# Mutating a minibinder against L-threonylcarbamoyladenylate synthase

The target was a bacterial L-threonylcarbamoyladenylate synthase, an enzyme that makes a precursor for tRNA modification. The binding site combined strands with loops bearing several basic side chains.

Target sequence: MFANGKIVAYPTDTSYGLGVRADDEEMLDRLYEIKKRPVTKFTSLMVKDWQMLNEYAEVPEILTEKFFTASPRTVILKPKESLPKSPFWPDHAVGFRIATRPAVASAINYPVTATSANLSGQSNIYDPSKIVGEWGSEILIFSESPVLDDSISPSEIWDYTVPNKPKRIR

Starting 84-residue minibinder: GIQEEIERLVDSIELIPDPDTGRPAYVYVYAKDEDGDPLLVIVNAADLDYVGAYLDDDLPIPDEDVERIAEVARQAAAQVLARQ

Backbone model:
């Protein structure tokens, strides 16, 4: 599902996200264009599992897999050289999220963007039927697309890039 | 003035060393908007360039407010670096 040249709206453990492969420079540019998002507002990345996280990020010993699965969390980490450089994330601090829905995790074979599925200034989308038509022709809807619980709190954001000083941003 | 804005909008600052030289490479400015919504502003330590910010997609801060907070963060970074 997540392939070069595709923008995919997919369910997360919070709201719907928009996924573009992290190595697809053209579609990363397009994603920011359709969201009207400035380049200086960085995107986070969704990875399949703990093993993939360790392939693309320097994971400090104090950070555990249970931390990611206990609640919706985005963790800012130093990326490894295996992750492509991009203007949409700094090469020393990248936010990562681990897919919690099995169908989504199964479809991820390379890091994809984890940014909300909404136009700039609009509310998050929990119901896939609200992804609009002109947008929808350019955006693919993930094959398992349930209506999500809109009462779930937004993901926590943590910074683990500073040695021995993890900080909760949100 | 600028000091009042820093006190109001900046919670804390961390100097991030270059692993090769040990000198500051980046300044992480843990900031917030007027409503208290948080963001992490990243500033290049060498030239004080605004690199970008991490913020909550669920609580959209207007782009113009992000730019204004980024400028306050750059000024705070400059002060901390000057004390090195």
């Amino acid at each position: 599902m997540f392939a070069n040249g595709k923008i995919v709206a997919y369910p997360t453990d919070t709201s719907y996200g928009l996924g573009v492969r992290a190595d697809d420079e053209e579609m990363l540019d397009r994603l920011y264009e359709i969201k009207k998002r400035p380049v200086t507002k960085f995107t986070s990345l969704m990875v399949k599992d703990w093993q993939m996280l360790n392939e693309y990020a320097e994971v400090p010993e104090i950070l555990t897999e249970k931390f990611f699965t206990a609640s919706p969390r985005t963790v800012i980490l130093k990326p490894k050289e295996s992750l492509p450089k991009s203007p949409f994330w700094p090469d020393h601090a990248v936010g990562f999220r681990i897919a919690t829905r099995p169908a989504v995790a199964s479809a991820i074979n390379y890091p994809v963007t984890a940014t909300s599925a909404n136009l700039s200034g609009q509310s998050n989308i929990y119901d896939p039927s609200k992804i609009v038509g002109e947008w929808g022709s350019e955006i693919l809807i993930f094959s398992e697309s349930p209506v999500l619980d809109d009462s779930i709190s937004p993901s926590e954001i943590w910074d683990y890039t500073v040695p021995n000083k993890p900080k909760r941003i949100r | 003035g600028i000091q009042e804005e820093i006190e109001r909008l900046v919670d804390s600052i961390e100097l991030i060393p270059d692993p090769d030289t040990g000198r500051p490479a980046y300044v992480y400015v843990y900031a917030k908007d007027e409503d208290g919504d948080p963001l992490l502003v990243i500033v290049n330590a060498a030239d004080l360039d605004y690199v970008g910010a991490y913020l909550d997609d669920d609580l959209p801060i207007p782009d113009e407010d992000v730019e204004r907070i980024a400028e306050v963060a750059r000024q705070a970074a400059a002060q901390v670096l000057a004390r090195q």

All structures and effects on binding were computed, not measured. Each mutant was built from the running best and compared with it.

## L40R

L40R ranked far worse. Binder Leu40, in strand 3, had packed against target Ile169, and the mutant could not be placed reliably on the target. A long, charged side chain probably suited this hydrophobic contact poorly.

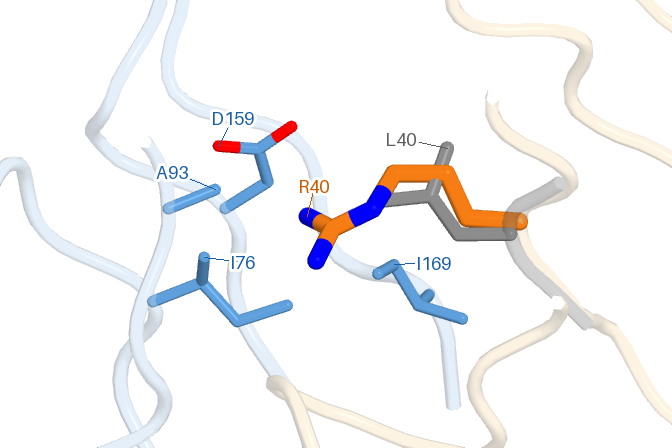
L40R, overlaid on the earlier design's pose near target Ile76, Ala93, Asp159 and Ile169, with the old side chain gray, the new one orange and target residues blue. Dashes in these pictures mark polar contacts in a single prediction; some don't hold up in repeat predictions, and the text doesn't count them.

## Y54E and D58N

Together, Y54E and D58N were expected to reduce affinity sharply, and left the binding mode uncertain. Binder Tyr54, in strand 4, had nestled among target Phe42, Ile76, Pro90, Ala93 and Val94, hydrogen-bonding to the backbone of Ala93 and Gly95. The binder's loop residue Asp58 had contacted target Asn124 and Pro154. Charge in the tyrosine's nonpolar pocket was a plausible cause, though neither mutation was tested alone.

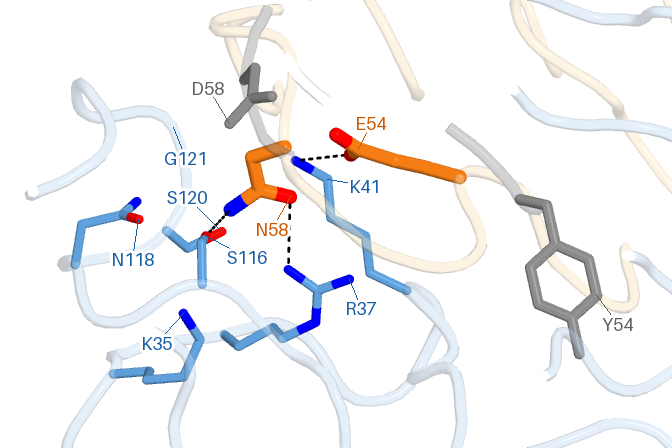
Y54E and D58N, with target Lys35, Arg37, Lys41 and Ser116.

## V51Q and G52S

The V51Q/G52S mutant ranked worse. Both strand 4 positions had only grazed target Thr40 and Phe42. Binder Gln51 made no lasting contact, while Ser52 packed against target Phe42 and binder Tyr28 gained a hydrogen bond to target Thr161. These gains did not explain the decline.

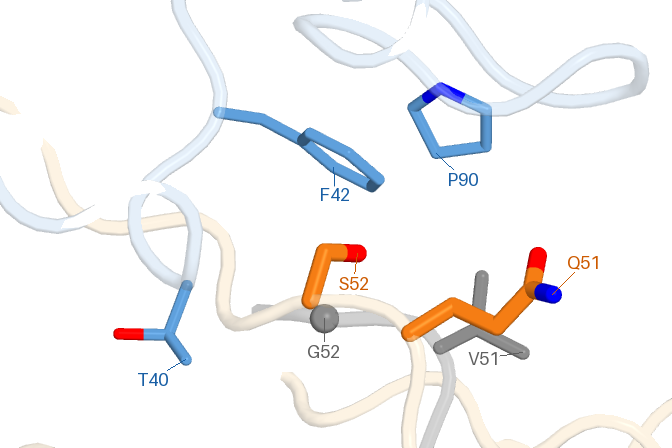
V51Q and G52S, with target Thr40, Phe42 and Pro90.

## G52M

G52M was also expected to reduce affinity. The methionine rested on target Thr40 and Phe42, and binder Tyr28 again bonded to target Thr161, but binder Tyr50 lost its contact with Thr40. Position 52 may have had little room for a side chain.

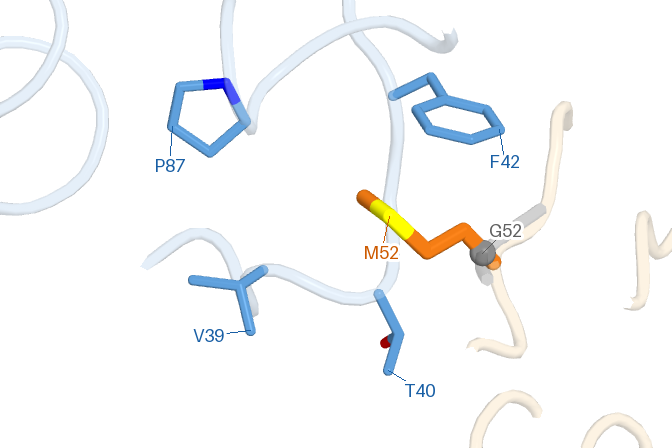
G52M, with target Val39, Thr40, Phe42 and Pro87.

## Y30H and Y54A

Combining Y30H with Y54A gave a far worse rank and no dependable pose. Binder Tyr30, in strand 2, had hydrogen-bonded to target Asp159 and lain against Lys167 and Ile169. Histidine offered less reach, and alanine could not fill the pocket occupied by binder Tyr54, so either could have contributed.

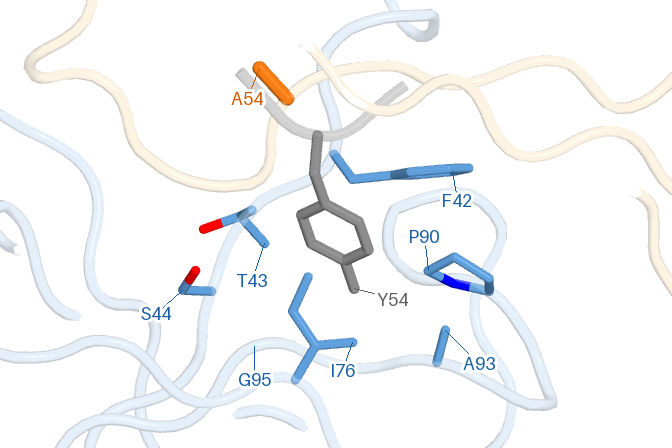
Y54A, with target Phe42, Ile76, Pro90, Ala93 and Gly95.

## A53G

A large drop in affinity was expected for A53G. This strand 4 position kept its backbone hydrogen bonds to target Thr40 and Phe42, although binder Ile42 lost contact with target His92. Glycine's flexibility may have destabilized the strand, a cost that contacts would not show.

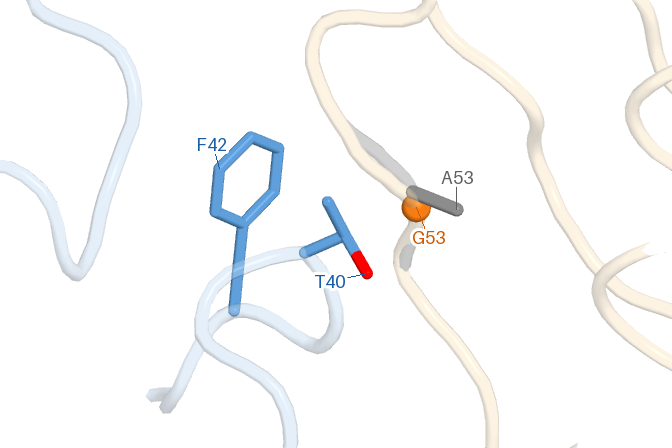
A53G, with target Thr40 and Phe42.

## Q3R and P19E

Q3R with P19E left the rank essentially unchanged. Binder position 3, in helix 1, had no persistent target contact before or after. Glu19, in a previously unengaged binder loop, formed a salt bridge with target Lys78, and binder Asp56 and Asp58 gained hydrogen bonds. Such a peripheral ion pair may have been worth little in competition with water.

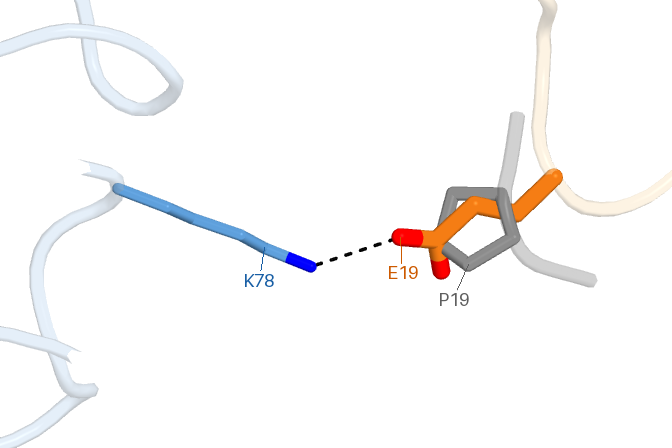
P19E, with target Lys78.

## Y30M and Y54F

Y30M plus Y54F ranked worse. Binder Met30 retained only the contact with target Ile169. Binder Phe54 preserved the pocket packing but could not hydrogen-bond to the target backbone. One or both tyrosine hydroxyls probably mattered, although the ring at position 30 was lost too.

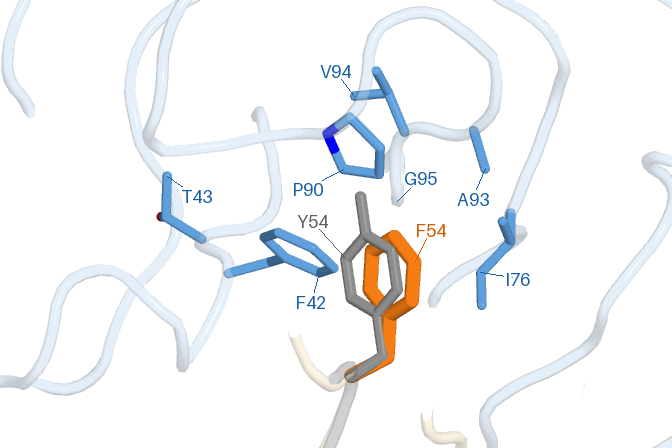
Y54F, with target Phe42, Ile76, Pro90, Ala93, Val94 and Gly95.

## V51L

V51L was expected to enhance affinity and became the running best. Like valine, leucine in strand 4 only brushed target Thr40 and Phe42, so the contacts did not account for the gain.

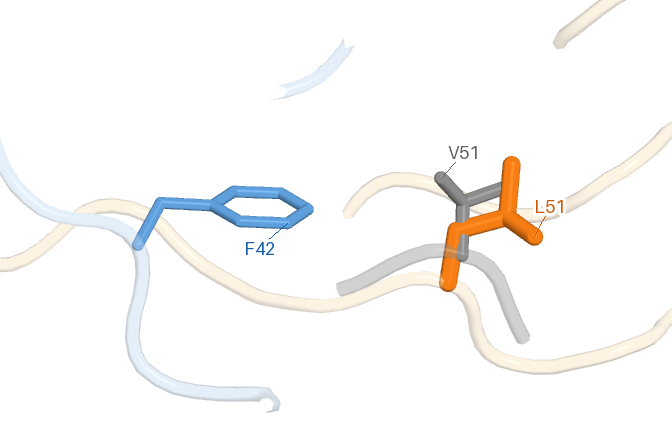
V51L, with target Phe42.

## L39N

L39N ranked far worse. Both side chains at this strand 3 position were marginal to target Ile169. Elsewhere, binder Pro60 reached target Gly121, but binder Asp56 lost target Ile157 and Asp57 loosened its hold on Thr115 and Ser116. The leucine may have supported the binder's fold, and through it this loop.

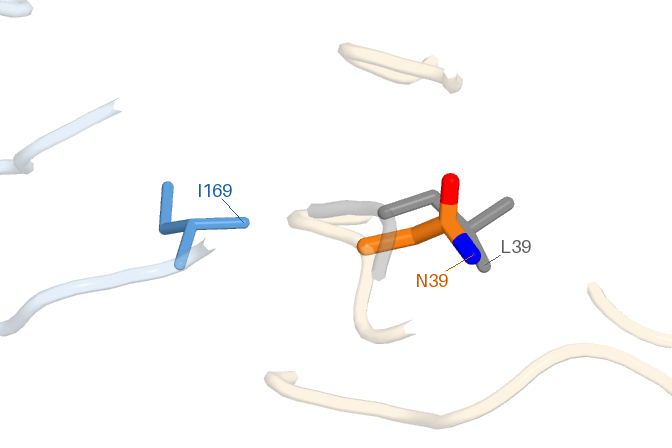
L39N, with target Ile169.

## Y26L

Y26L was expected to reduce affinity greatly. Leucine in strand 2 still lay against target His92, and binder Ile42 gained packing, but binder Tyr28 no longer packed against His92, nor binder Asp56 against target Ile157. A branched side chain may have substituted poorly for a flat ring.

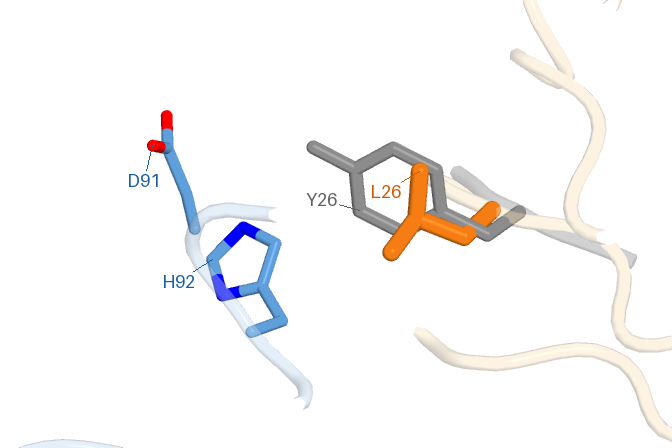
Y26L, with target Asp91 and His92.

## Y26F

With Y26F, the rank stayed about level. Phenylalanine maintained the contact with target His92, and binder Pro60 picked up target Gly121. Set beside Y26L, this suggested that the ring mattered and the hydroxyl was dispensable.

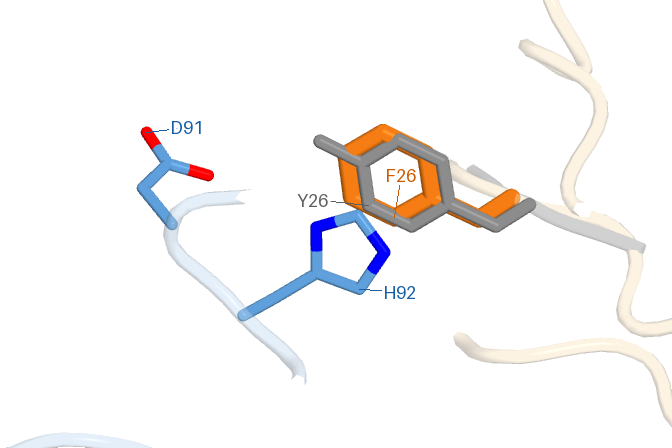
Y26F, with target Asp91 and His92.

## P38H

P38H had little effect on expected affinity. Binder Pro38, in strand 3, had rested on target Ile169 and Arg170. Histidine gave up Arg170 but kept Ile169 and hydrogen-bonded to its backbone, apparently an even trade.

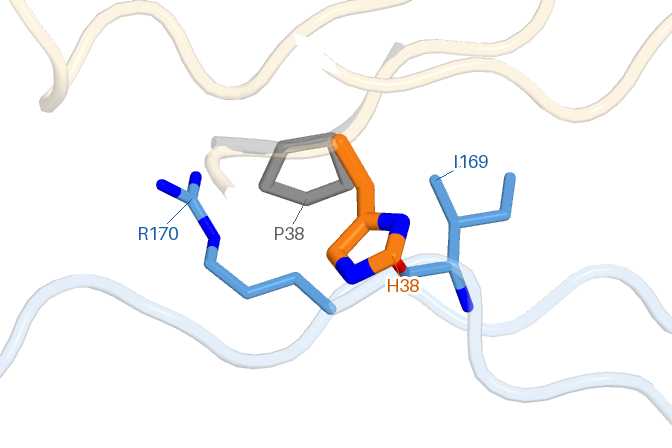
P38H, with target Ile169 and Arg170.

## E14Y and Y54L

The E14Y/Y54L mutant ranked far worse and had no well-defined placement. Binder Glu14, in strand 1, had formed a salt bridge with target Lys165, which tyrosine could not replace. Leucine at position 54 lacked both ring and hydroxyl. The two effects could not be separated.

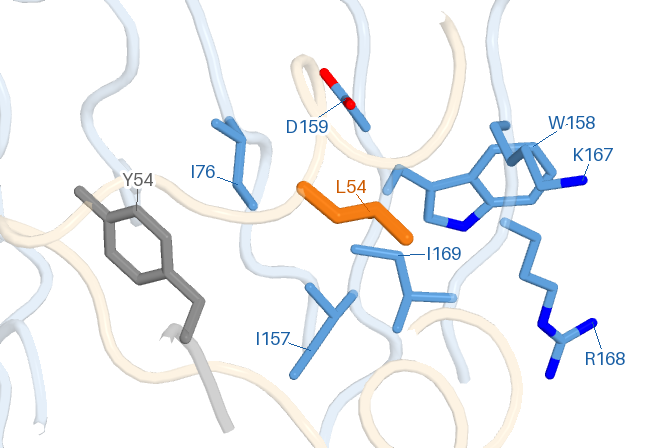
Y54L, overlaid on the earlier design's pose, with target Ile76, Ile157, Asp159 and Ile169.

## Y50L and D57E

Y50L with D57E ranked better, and both loop mutations joined the running best. Binder Leu50 had less contact with target Thr40 than the tyrosine had. Binder Glu57 kept aspartate's salt bridge to target Arg37 and hydrogen bonds to Thr115 and the Ser116 backbone. It added bonds to the Ser116 side chain and, through its own backbone, to Asn124. Other contacts shifted, including loss of the bond from binder Tyr30 to target Asp159. Glutamate's longer reach may have helped, but its contribution was not isolated.

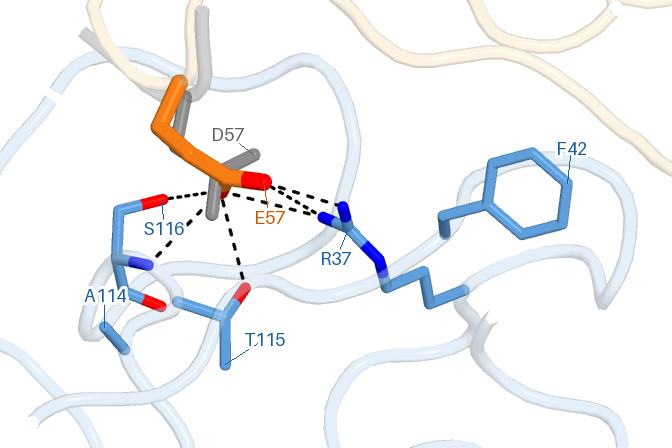
D57E, with target Arg37, Phe42, Ala114, Thr115 and Ser116.

## L55E

Enhanced affinity was expected from L55E, which was carried forward. Leucine in this binder loop had simply packed against target Lys41. Glutamate kept that packing and added salt bridges to Lys41 and Arg37, probably a better match for this basic patch. Binder Tyr30 also regained its bond to target Asp159, while binder Glu67 lost one to target Thr40.

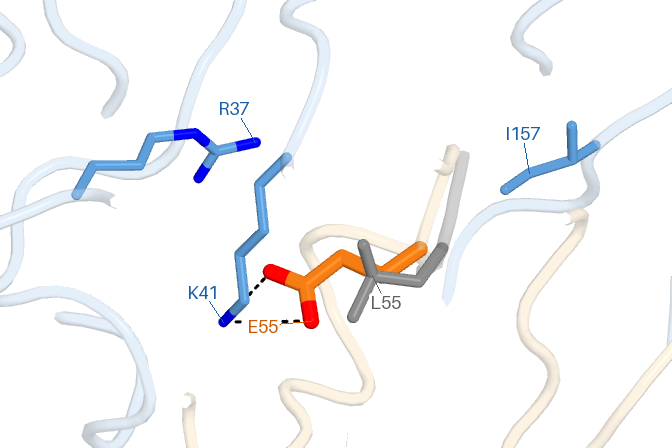
L55E, with target Arg37, Lys41 and Ile157.

## D56S

D56S ranked about the same and was not retained. The binder's loop aspartate had hydrogen-bonded to target Ser155 and leaned on Ile157, whereas serine made only glancing contact with either. Those interactions apparently contributed little net benefit.

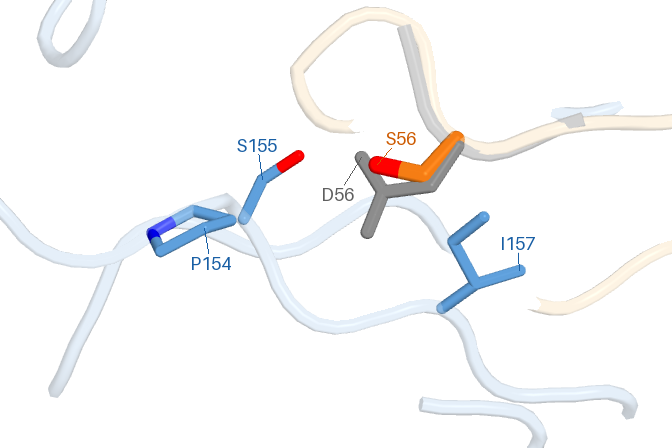
D56S, with target Pro154, Ser155 and Ile157.

## The best design

The best design carried Y50L, V51L, L55E and D57E. It ranked far better than the start, and its interface was predicted with confidence.

Final sequence: GIQEEIERLVDSIELIPDPDTGRPAYVYVYAKDEDGDPLLVIVNAADLDLLGAYEDEDLPIPDEDVERIAEVARQAAAQVLARQ

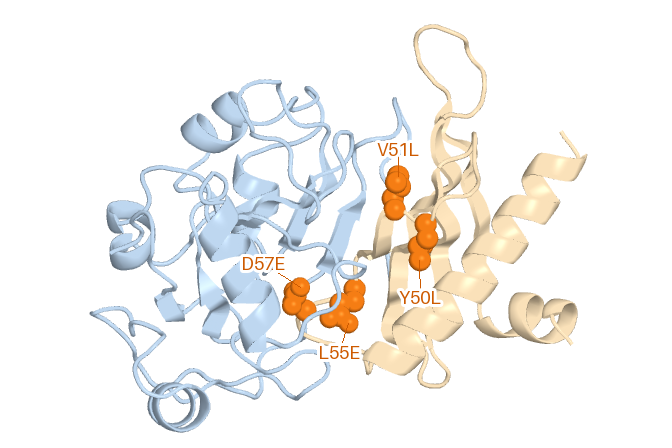
The final complex, with the target pale blue, the binder pale orange and side chains that differ from the start as orange spheres.

## What the target wants from a binder

The predictions favored a binder strand paired with the backbone of target Thr40 and Phe42, with leucine at binder position 51, glycine at 52 and alanine at 53. They also favored tyrosine at 54, filling the pocket by target Phe42, Ile76, Pro90 and Val94 and bonding to its backbone. Every mutant lacking that tyrosine ranked worse, although each carried a second mutation.

In the following binder loop, they favored glutamate at 55 against target Arg37 and Lys41. Glutamate at 57, reaching target Arg37, Thr115 and Ser116, was favored in combination with binder Leu50. On the binder's sheet, the preferred residues were an aromatic at 26 against target His92, leucine at 40 against target Ile169, and leucine at 39. Binder Tyr30 and Glu14, facing target Asp159 and Lys165 respectively, appeared worth keeping on less direct evidence.

The predictions argued against charge at binder position 40, a polar residue at 39, leucine at 26, bulk at 52 and glycine at 53. Positions 38 and 56 tolerated the substitutions tried, and added contacts alone did not ensure a better rank.